The target is an archaeal DUF2283 domain-containing protein.

Target sequence: MNIKIRTTTKHLQARQEFKTSVKEIMIHEDLLNPKNETIAIGFAQGESSGIIEFTVAEFEKLYNEVKDKMHLIKSFKKFETGGALLFK

Starting nanobody (numbered sequentially, as is the target): EVKLVESGGGLVQPGGSLRLSCAASGSTSRPWRMGWYRQTPGKQRDLVADIFLFGSTDYGDSVKGRFTISRDNTKNTVYLQMNSLKPEDTAVYYCYGWYPSGLRYWGQGTQVTVSS

This is the structural model for those sequences.
Amino acid sequence: MNIKIRTTTKHLQARQEFKTSVKEIMIHEDLLNPKNETIAIGFAQGESSGIIEFTVAEFEKLYNEVKDKMHLIKSFKKFETGGALLFK
Amino acid sequence: EVKLVESGGGLVQPGGSLRLSCAASGSTSRPWRMGWYRQTPGKQRDLVADIFLFGSTDYGDSVKGRFTISRDNTKNTVYLQMNSLKPEDTAVYYCYGWYPSGLRYWGQGTQVTVSS
């Protein structure tokens, strides 16, 4: 995972870039207040670590946009045959 | 309010084993991460081991293969199994928890001493 952040002020631009690894996708459940539920990406590599947290609505939008654009990614494998035995 | 209570520290001979425990209480949320840092006098805290909510782990280089971190989400407790202990492992071991909404907490530390 490569994280790039640009911060722009009236007088300056700043850039932050670091490489890291996705460790885990995590879910904060809240049965009493489901609107407070979140989905997070835990990342860590070497000296860098952190968490990116989404609302359910933000993640649903991300999921749907990726789903609609998956055909643009040539490295995704697709099983295209007439036989059911390809599940192995 | 979140509290982290450490236990299991003590004196052990080189080559011995210890198991540290850290119980988290005071929140309805489970922590995103729990783990252990250690500190010797005059040095910065070093990562020992870290575990994410669903079991992914990260280890400091000096403890890989000797230490094992695990967690029990039903008890909000993290465990550090320390095997093949060396004098260099002597330190104060601090439990750490990172909670949803950016909240971070530390335990008060437990002394581990590896000596003949």

All structures and binding effects described here are computed, and none of the binders has been made or assayed.

## Variant 1

D58→N/W98→I alters CDR2 and CDR3. Binder D58 only grazes target K23 and A44, while W98 lies against target G50 and I51. The pair is computed to be unfavorable, and the starting design remains the current lead. No reliable complex emerges, so the effect cannot be assigned to either replacement.

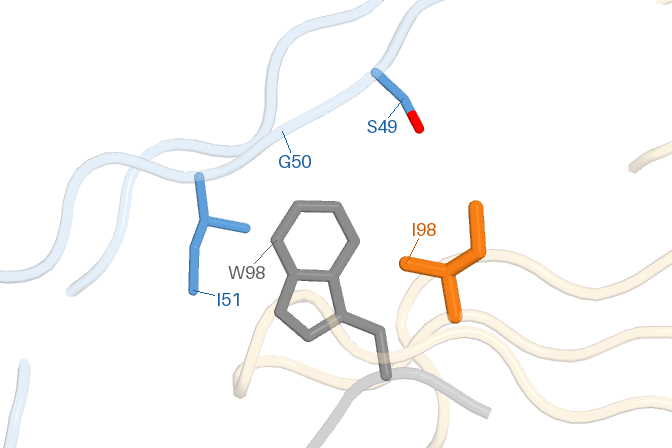
W98→I near target S49, G50 and I51, with the old side chain gray, the new one orange and target residues blue. The close-ups each come from a single predicted structure, whose polar contacts are dashed; the discussion ignores those that don't recur across predictions.

## Variant 2

D58→N alone swaps a carboxylate for an amide at the edge of target K23 and A44. Predicted affinity is lower than for the starting design, which is retained. The binding mode becomes uncertain, a result that the aspartate's marginal contacts do not explain.

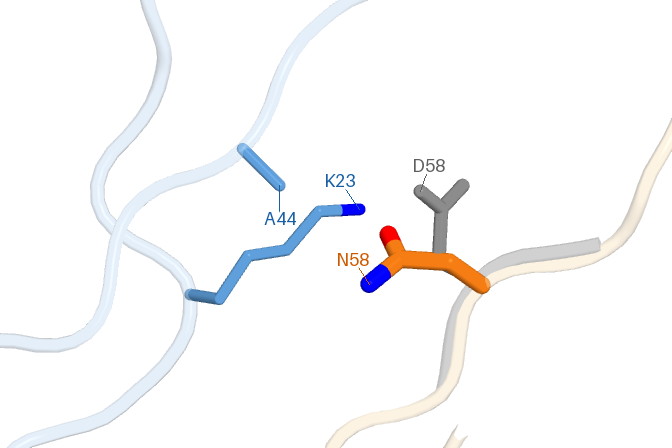
D58→N beside target K23 and A44, overlaid on the earlier design's pose.

## Variant 3

W32→F shrinks a CDR1 aromatic that covers target M26, H28, A40, I51 and E53. This variant is predicted to bind more weakly and is set aside. Its position on the target is unresolved; in this background, the smaller ring may bury too little surface to hold the loop in place.

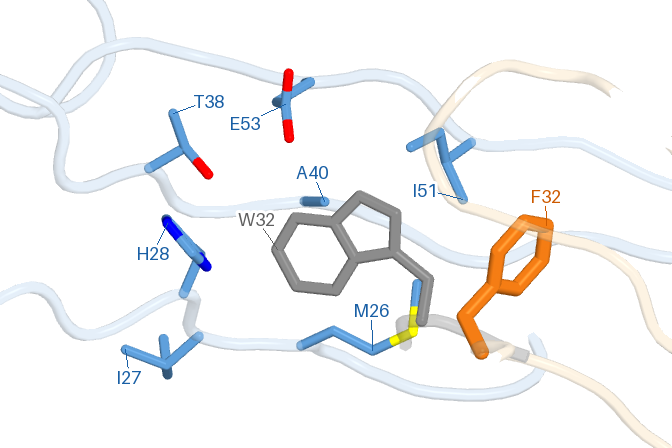
W32→F among target M26, H28, A40, I51 and E53.

## Variant 4

S101→Y enlarges a CDR3 residue that just reaches target E53. Predicted affinity increases, and this variant becomes the current lead.

The tyrosine rests against target H28 and T38 and hydrogen-bonds to H28 and the backbone of N36, while its own backbone bonds to target E53. Binder W32 also gains contact with target T38. A long side chain with a polar tip probably suits this polar patch, most of which serine cannot reach.

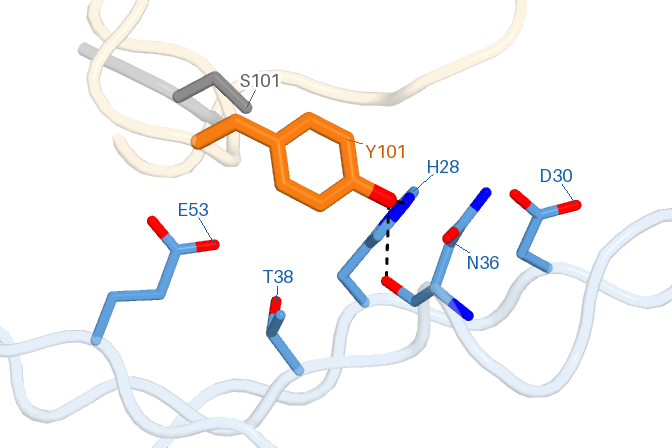
S101→Y with target H28, N36, T38 and E53.

## Variant 5

S56→E modifies CDR2 where the serine nestles against target K23 and E24, hydrogen-bonding to the K23 backbone and to E24. The replacement is expected to reduce affinity sharply, so S56 stays. The model finds no dependable pose. Glutamate is probably too long for these close polar contacts, and it would bring negative charge next to target E24.

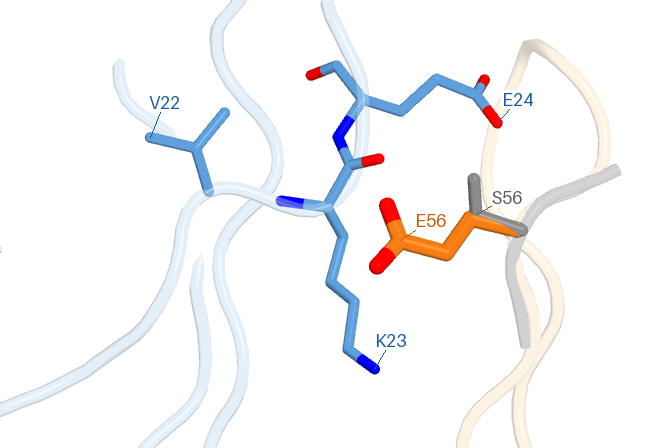
S56→E near target K23 and E24, superposed on the earlier design's pose.

## Variant 6

Y101→T substitutes a short, branched alcohol for the tyrosine that engages target H28, N36, T38 and E53. Predicted affinity is much lower, and the current lead keeps Y101. No convincing complex is obtained. Threonine retains a hydroxyl but presumably cannot deliver it as far as target N36.

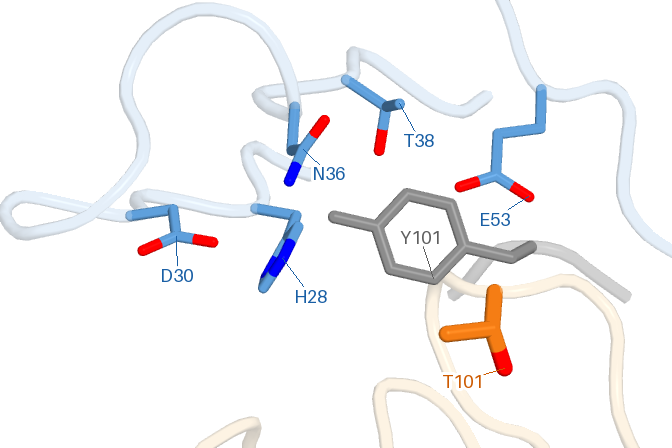
Y101→T overlaid on the earlier pose, with target H28, N36, T38 and E53.

## Variant 7

F52→Y/Y101→N affects both ends of the interface. Binder F52 sits against target K23, E24, M26 and G42, and Y101 spans target H28, N36 and T38. The combination is computed to be strongly unfavorable and is not carried forward. Without a trustworthy pose, the cause is open: the added hydroxyl may fit poorly at 52, asparagine may be too short at 101, or both.

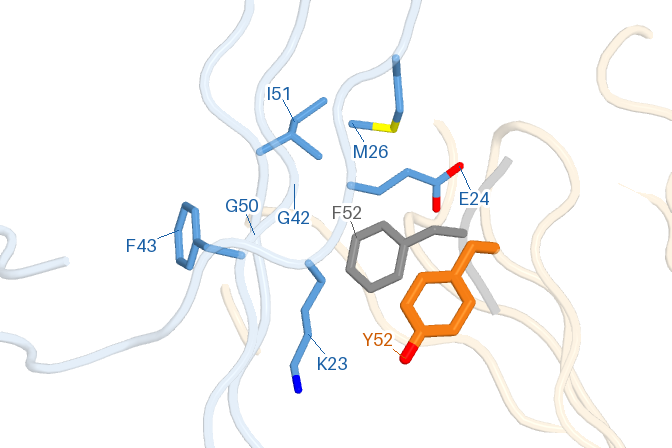
F52→Y with target K23, E24, M26 and G42.

## Variant 8

S29→Y/F52→L enlarges a CDR1 serine that skims target H28 and removes the ring lying on target K23, E24, M26 and G42. Predicted affinity decreases markedly, leaving the current lead unchanged. The nanobody cannot be placed with confidence. Leucine may cover this surface less well than phenylalanine, but crowding by the new tyrosine could also be responsible.

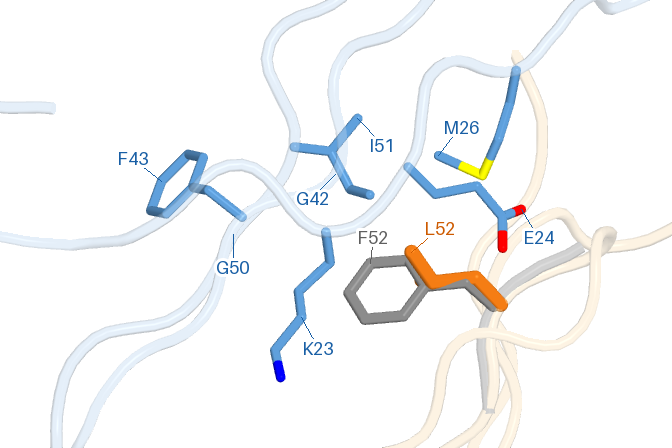
F52→L superposed on the earlier pose, near target K23, E24, M26 and G42.

## Variant 9

P100→A removes the CDR3 proline ring that leans on target H28. The variant is predicted to bind far more weakly, and proline is retained. No well-defined binding mode remains. Besides contacting the histidine, proline restricts the backbone and may therefore hold the neighboring binder Y101 in position.

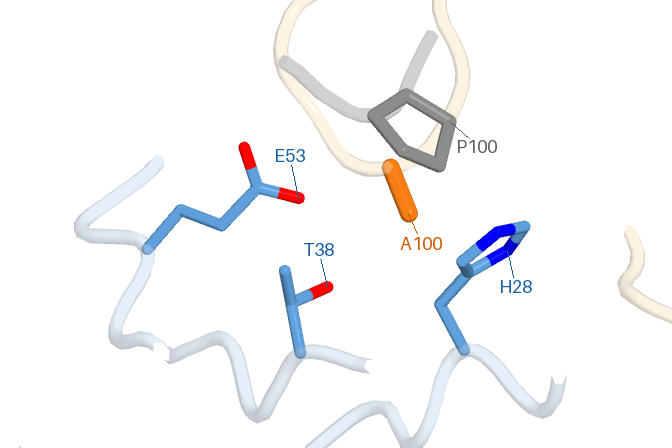
P100→A beside target H28, T38 and E53.

## Variant 10

G55→S/G102→H adds side chains to two loop glycines. The backbone of binder G55 hydrogen-bonds to target E24, and G102 lies at the fringe of target E53. Together the replacements are expected to reduce affinity substantially, and neither is kept. The modelled complex is unreliable. Either loop might need a backbone conformation that favors glycine, but this variant cannot distinguish between them.

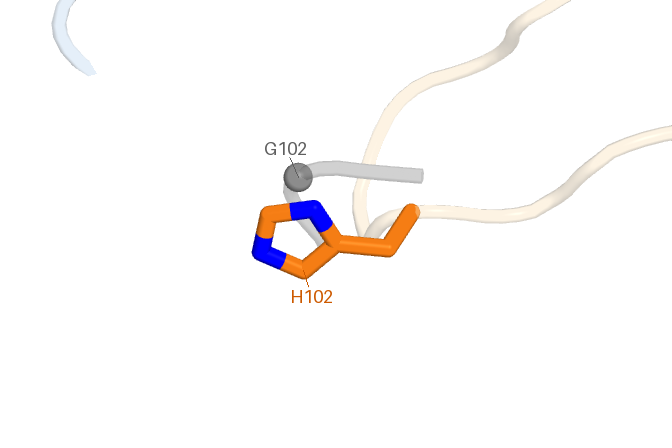
G102→H, with no target residue close enough to be drawn.

## Variant 11

W32→F is now made in the presence of Y101. Here the tryptophan contacts target M26, I27, H28, T38, A40, I51 and E53. Predicted affinity is higher, making this variant the current lead.

Phenylalanine gives up target I27 and T38 but keeps the rest, including the nonpolar M26, A40 and I51. The same replacement was computed to be unfavorable in variant 3, when position 101 was serine. Since binder Y101 also occupies the surface around target H28 and T38, a smaller ring may now be sufficient and fit more comfortably beside it.

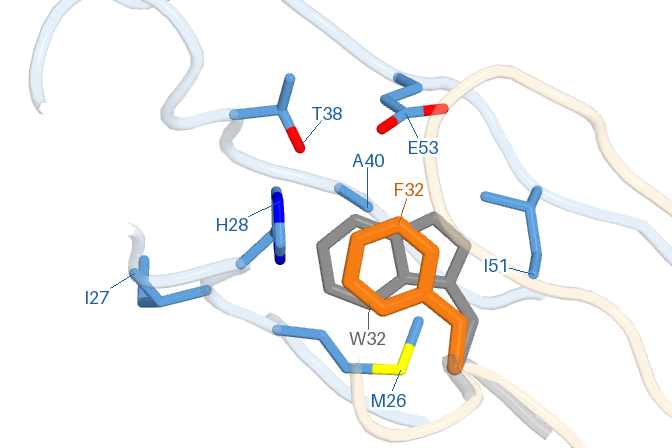
W32→F with target M26, I27, H28, T38, A40, I51 and E53.

## Variant 12

D50→S/Y101→R replaces a CDR2 aspartate in faint contact with target S49, along with the tyrosine engaging target H28, N36, T38 and E53. Predicted affinity is essentially unchanged, and the current lead stands.

Binder S50 makes no persistent contact. Arginine loses target H28 and T38, but lies against and hydrogen-bonds to N36 and preserves the backbone bond to E53. Elsewhere, binder F32 gains target I27, while binder T57 loses a backbone hydrogen bond to target K23. Reach and hydrogen bonding may thus matter more than aromaticity at 101, although the two replacements could offset each other.

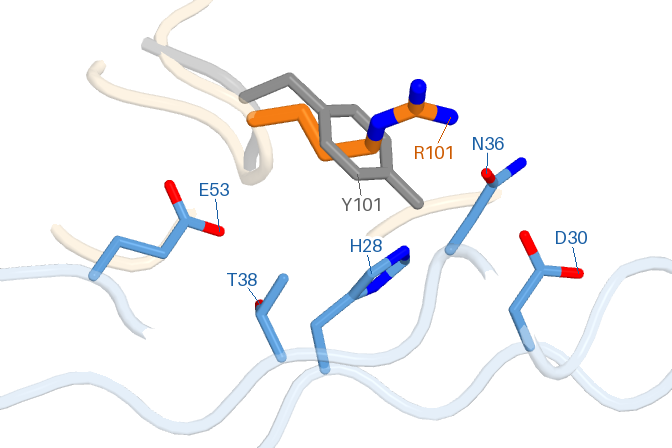
Y101→R near target H28, N36, T38 and E53.

## Variant 13

G55→Y introduces a large ring where the binder backbone hydrogen-bonds to target E24. The change is computed to be highly unfavorable, so glycine remains. The prediction does not settle on a pose. Consistent with variant 10, this CDR2 turn may accommodate a side chain poorly.

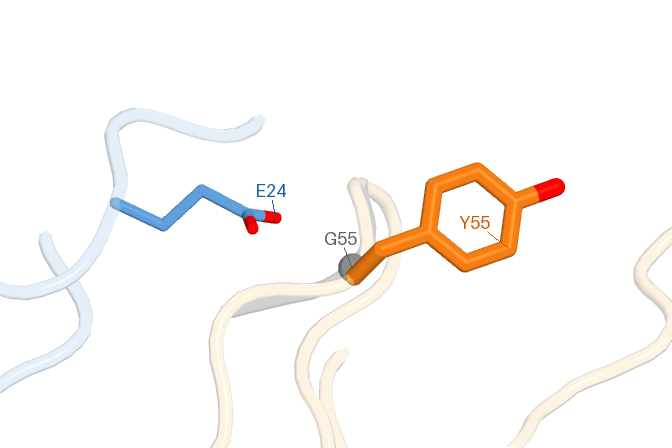
G55→Y beside target E24, overlaid on the earlier design's pose.

## Variant 14

R33→N/L53→H alters CDR1 and CDR2. Binder R33 hydrogen-bonds to target S49 and lies along I51; binder L53 contacts target M26 and bonds to E24 through its backbone. Predicted affinity decreases steeply, and both replacements are dropped. No credible complex is available to separate them. Asparagine lacks arginine's reach, and histidine may be too polar a partner for methionine.

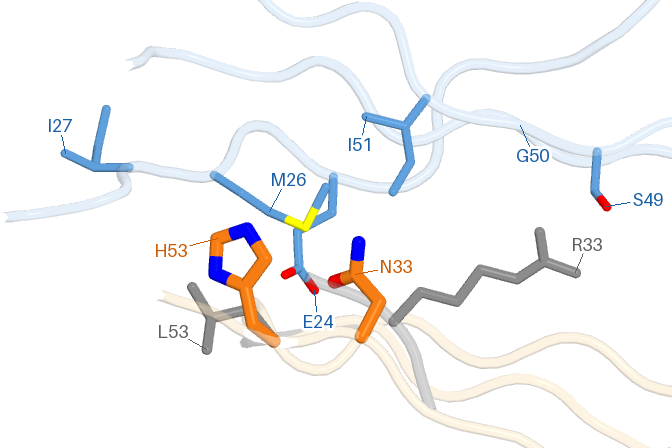
R33→N and L53→H superposed on the earlier pose, with target E24, M26, S49 and I51.

## Variant 15

R33→S/Y101→S shortens the binder residues that reach target S49 and I51 on one side and H28, N36 and T38 on the other. This variant is predicted to bind much more weakly than the current lead, which is kept. Its orientation is undetermined. The F32/S101 pairing already fared poorly in variant 3, so the loss cannot be attributed specifically to removing R33.

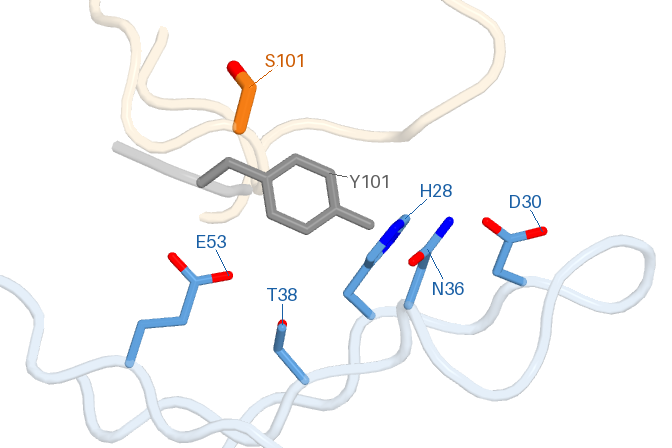
Y101→S overlaid on the earlier pose, near target H28, N36, T38 and E53.

## Variant 16

F54→Y/D58→N makes two conservative changes in CDR2. Binder F54 rests on target E24 and M26, with a backbone hydrogen bond to E24, and D58 now contacts target A44. The pair is expected to enhance affinity and is adopted as the current lead.

Y54 keeps the phenylalanine's contacts, extends to target I25 and hydrogen-bonds to the backbone of I27. N58 stays against target A44 and bonds to the backbone of G46. Binder R33 also settles against target S49, D50 hydrogen-bonds to that serine, and framework L47 meets target E47. Both new side chains plausibly help by satisfying exposed backbone groups. Neither can be credited alone, particularly as D58→N lowered predicted affinity in the starting background.

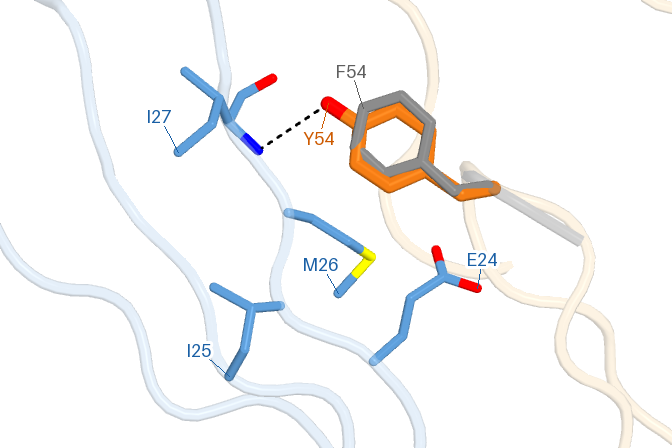
F54→Y with target E24, I25, M26 and I27.

## Variant 17

W98→I, this time alone, replaces the CDR3 indole lying over target G50 and I51. The replacement is computed to be roughly neutral, and the current lead retains W98. Isoleucine loses target G50 but still meets I51, suggesting that a smaller hydrophobic contact suffices in this background.

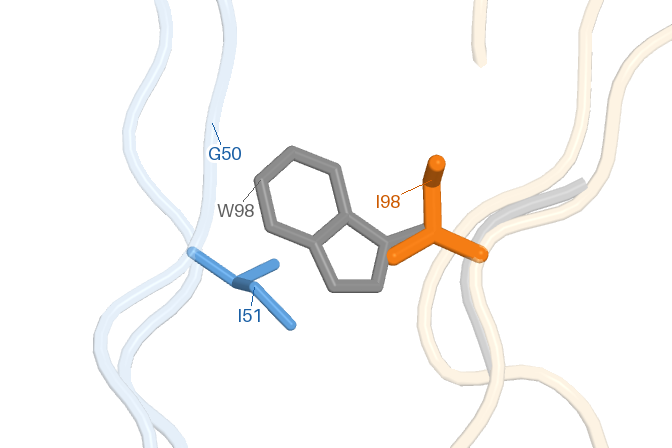
W98→I beside target G50 and I51.

## Final design

The best design overall is variant 16, which carries W32→F/F54→Y/D58→N/S101→Y. Its predicted affinity is far higher than that of the starting nanobody, although the modelled interface is only moderately confident.

Final sequence: EVKLVESGGGLVQPGGSLRLSCAASGSTSRPFRMGWYRQTPGKQRDLVADIFLYGSTNYGDSVKGRFTISRDNTKNTVYLQMNSLKPEDTAVYYCYGWYPYGLRYWGQGTQVTVSS

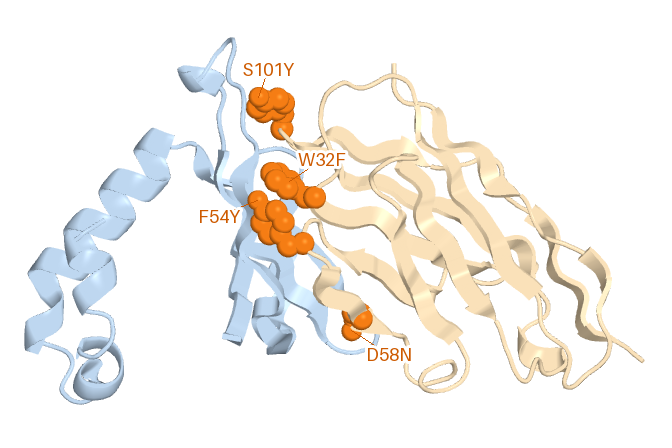
The final complex, with the target pale blue, the binder pale orange and side chains that differ from the start as orange spheres.

## What the predictions favor

The predictions favor nonpolar coverage of the target's strands around M26, A40 and I51, bordered by hydrogen bonds. Binder position 32 suits an aromatic ring, with phenylalanine preferred once Y101 is present. F52, L53 and the long R33 contact the same face and are reasonable to retain, although they were changed only in pairs. Position 98 accepts tryptophan or isoleucine in the final background.

CDR2 residues 53–57 hydrogen-bond along target K23 and E24, where glycine at 55 and the small, polar S56 are favored. Y54 and N58, supported only as a pair, add bonds to the target backbone. In CDR3, the predictions favor proline at 100 and a long, hydrogen-bonding side chain at 101 that reaches target N36: tyrosine, or possibly arginine.

The changes to avoid are bulk at binder position 55, glutamate at 56, loss of P100 and short side chains at 101. Predicted effects at 32, and possibly at 58 and 98, depend on the rest of the binder, so a replacement rejected in one background can merit another look in the next.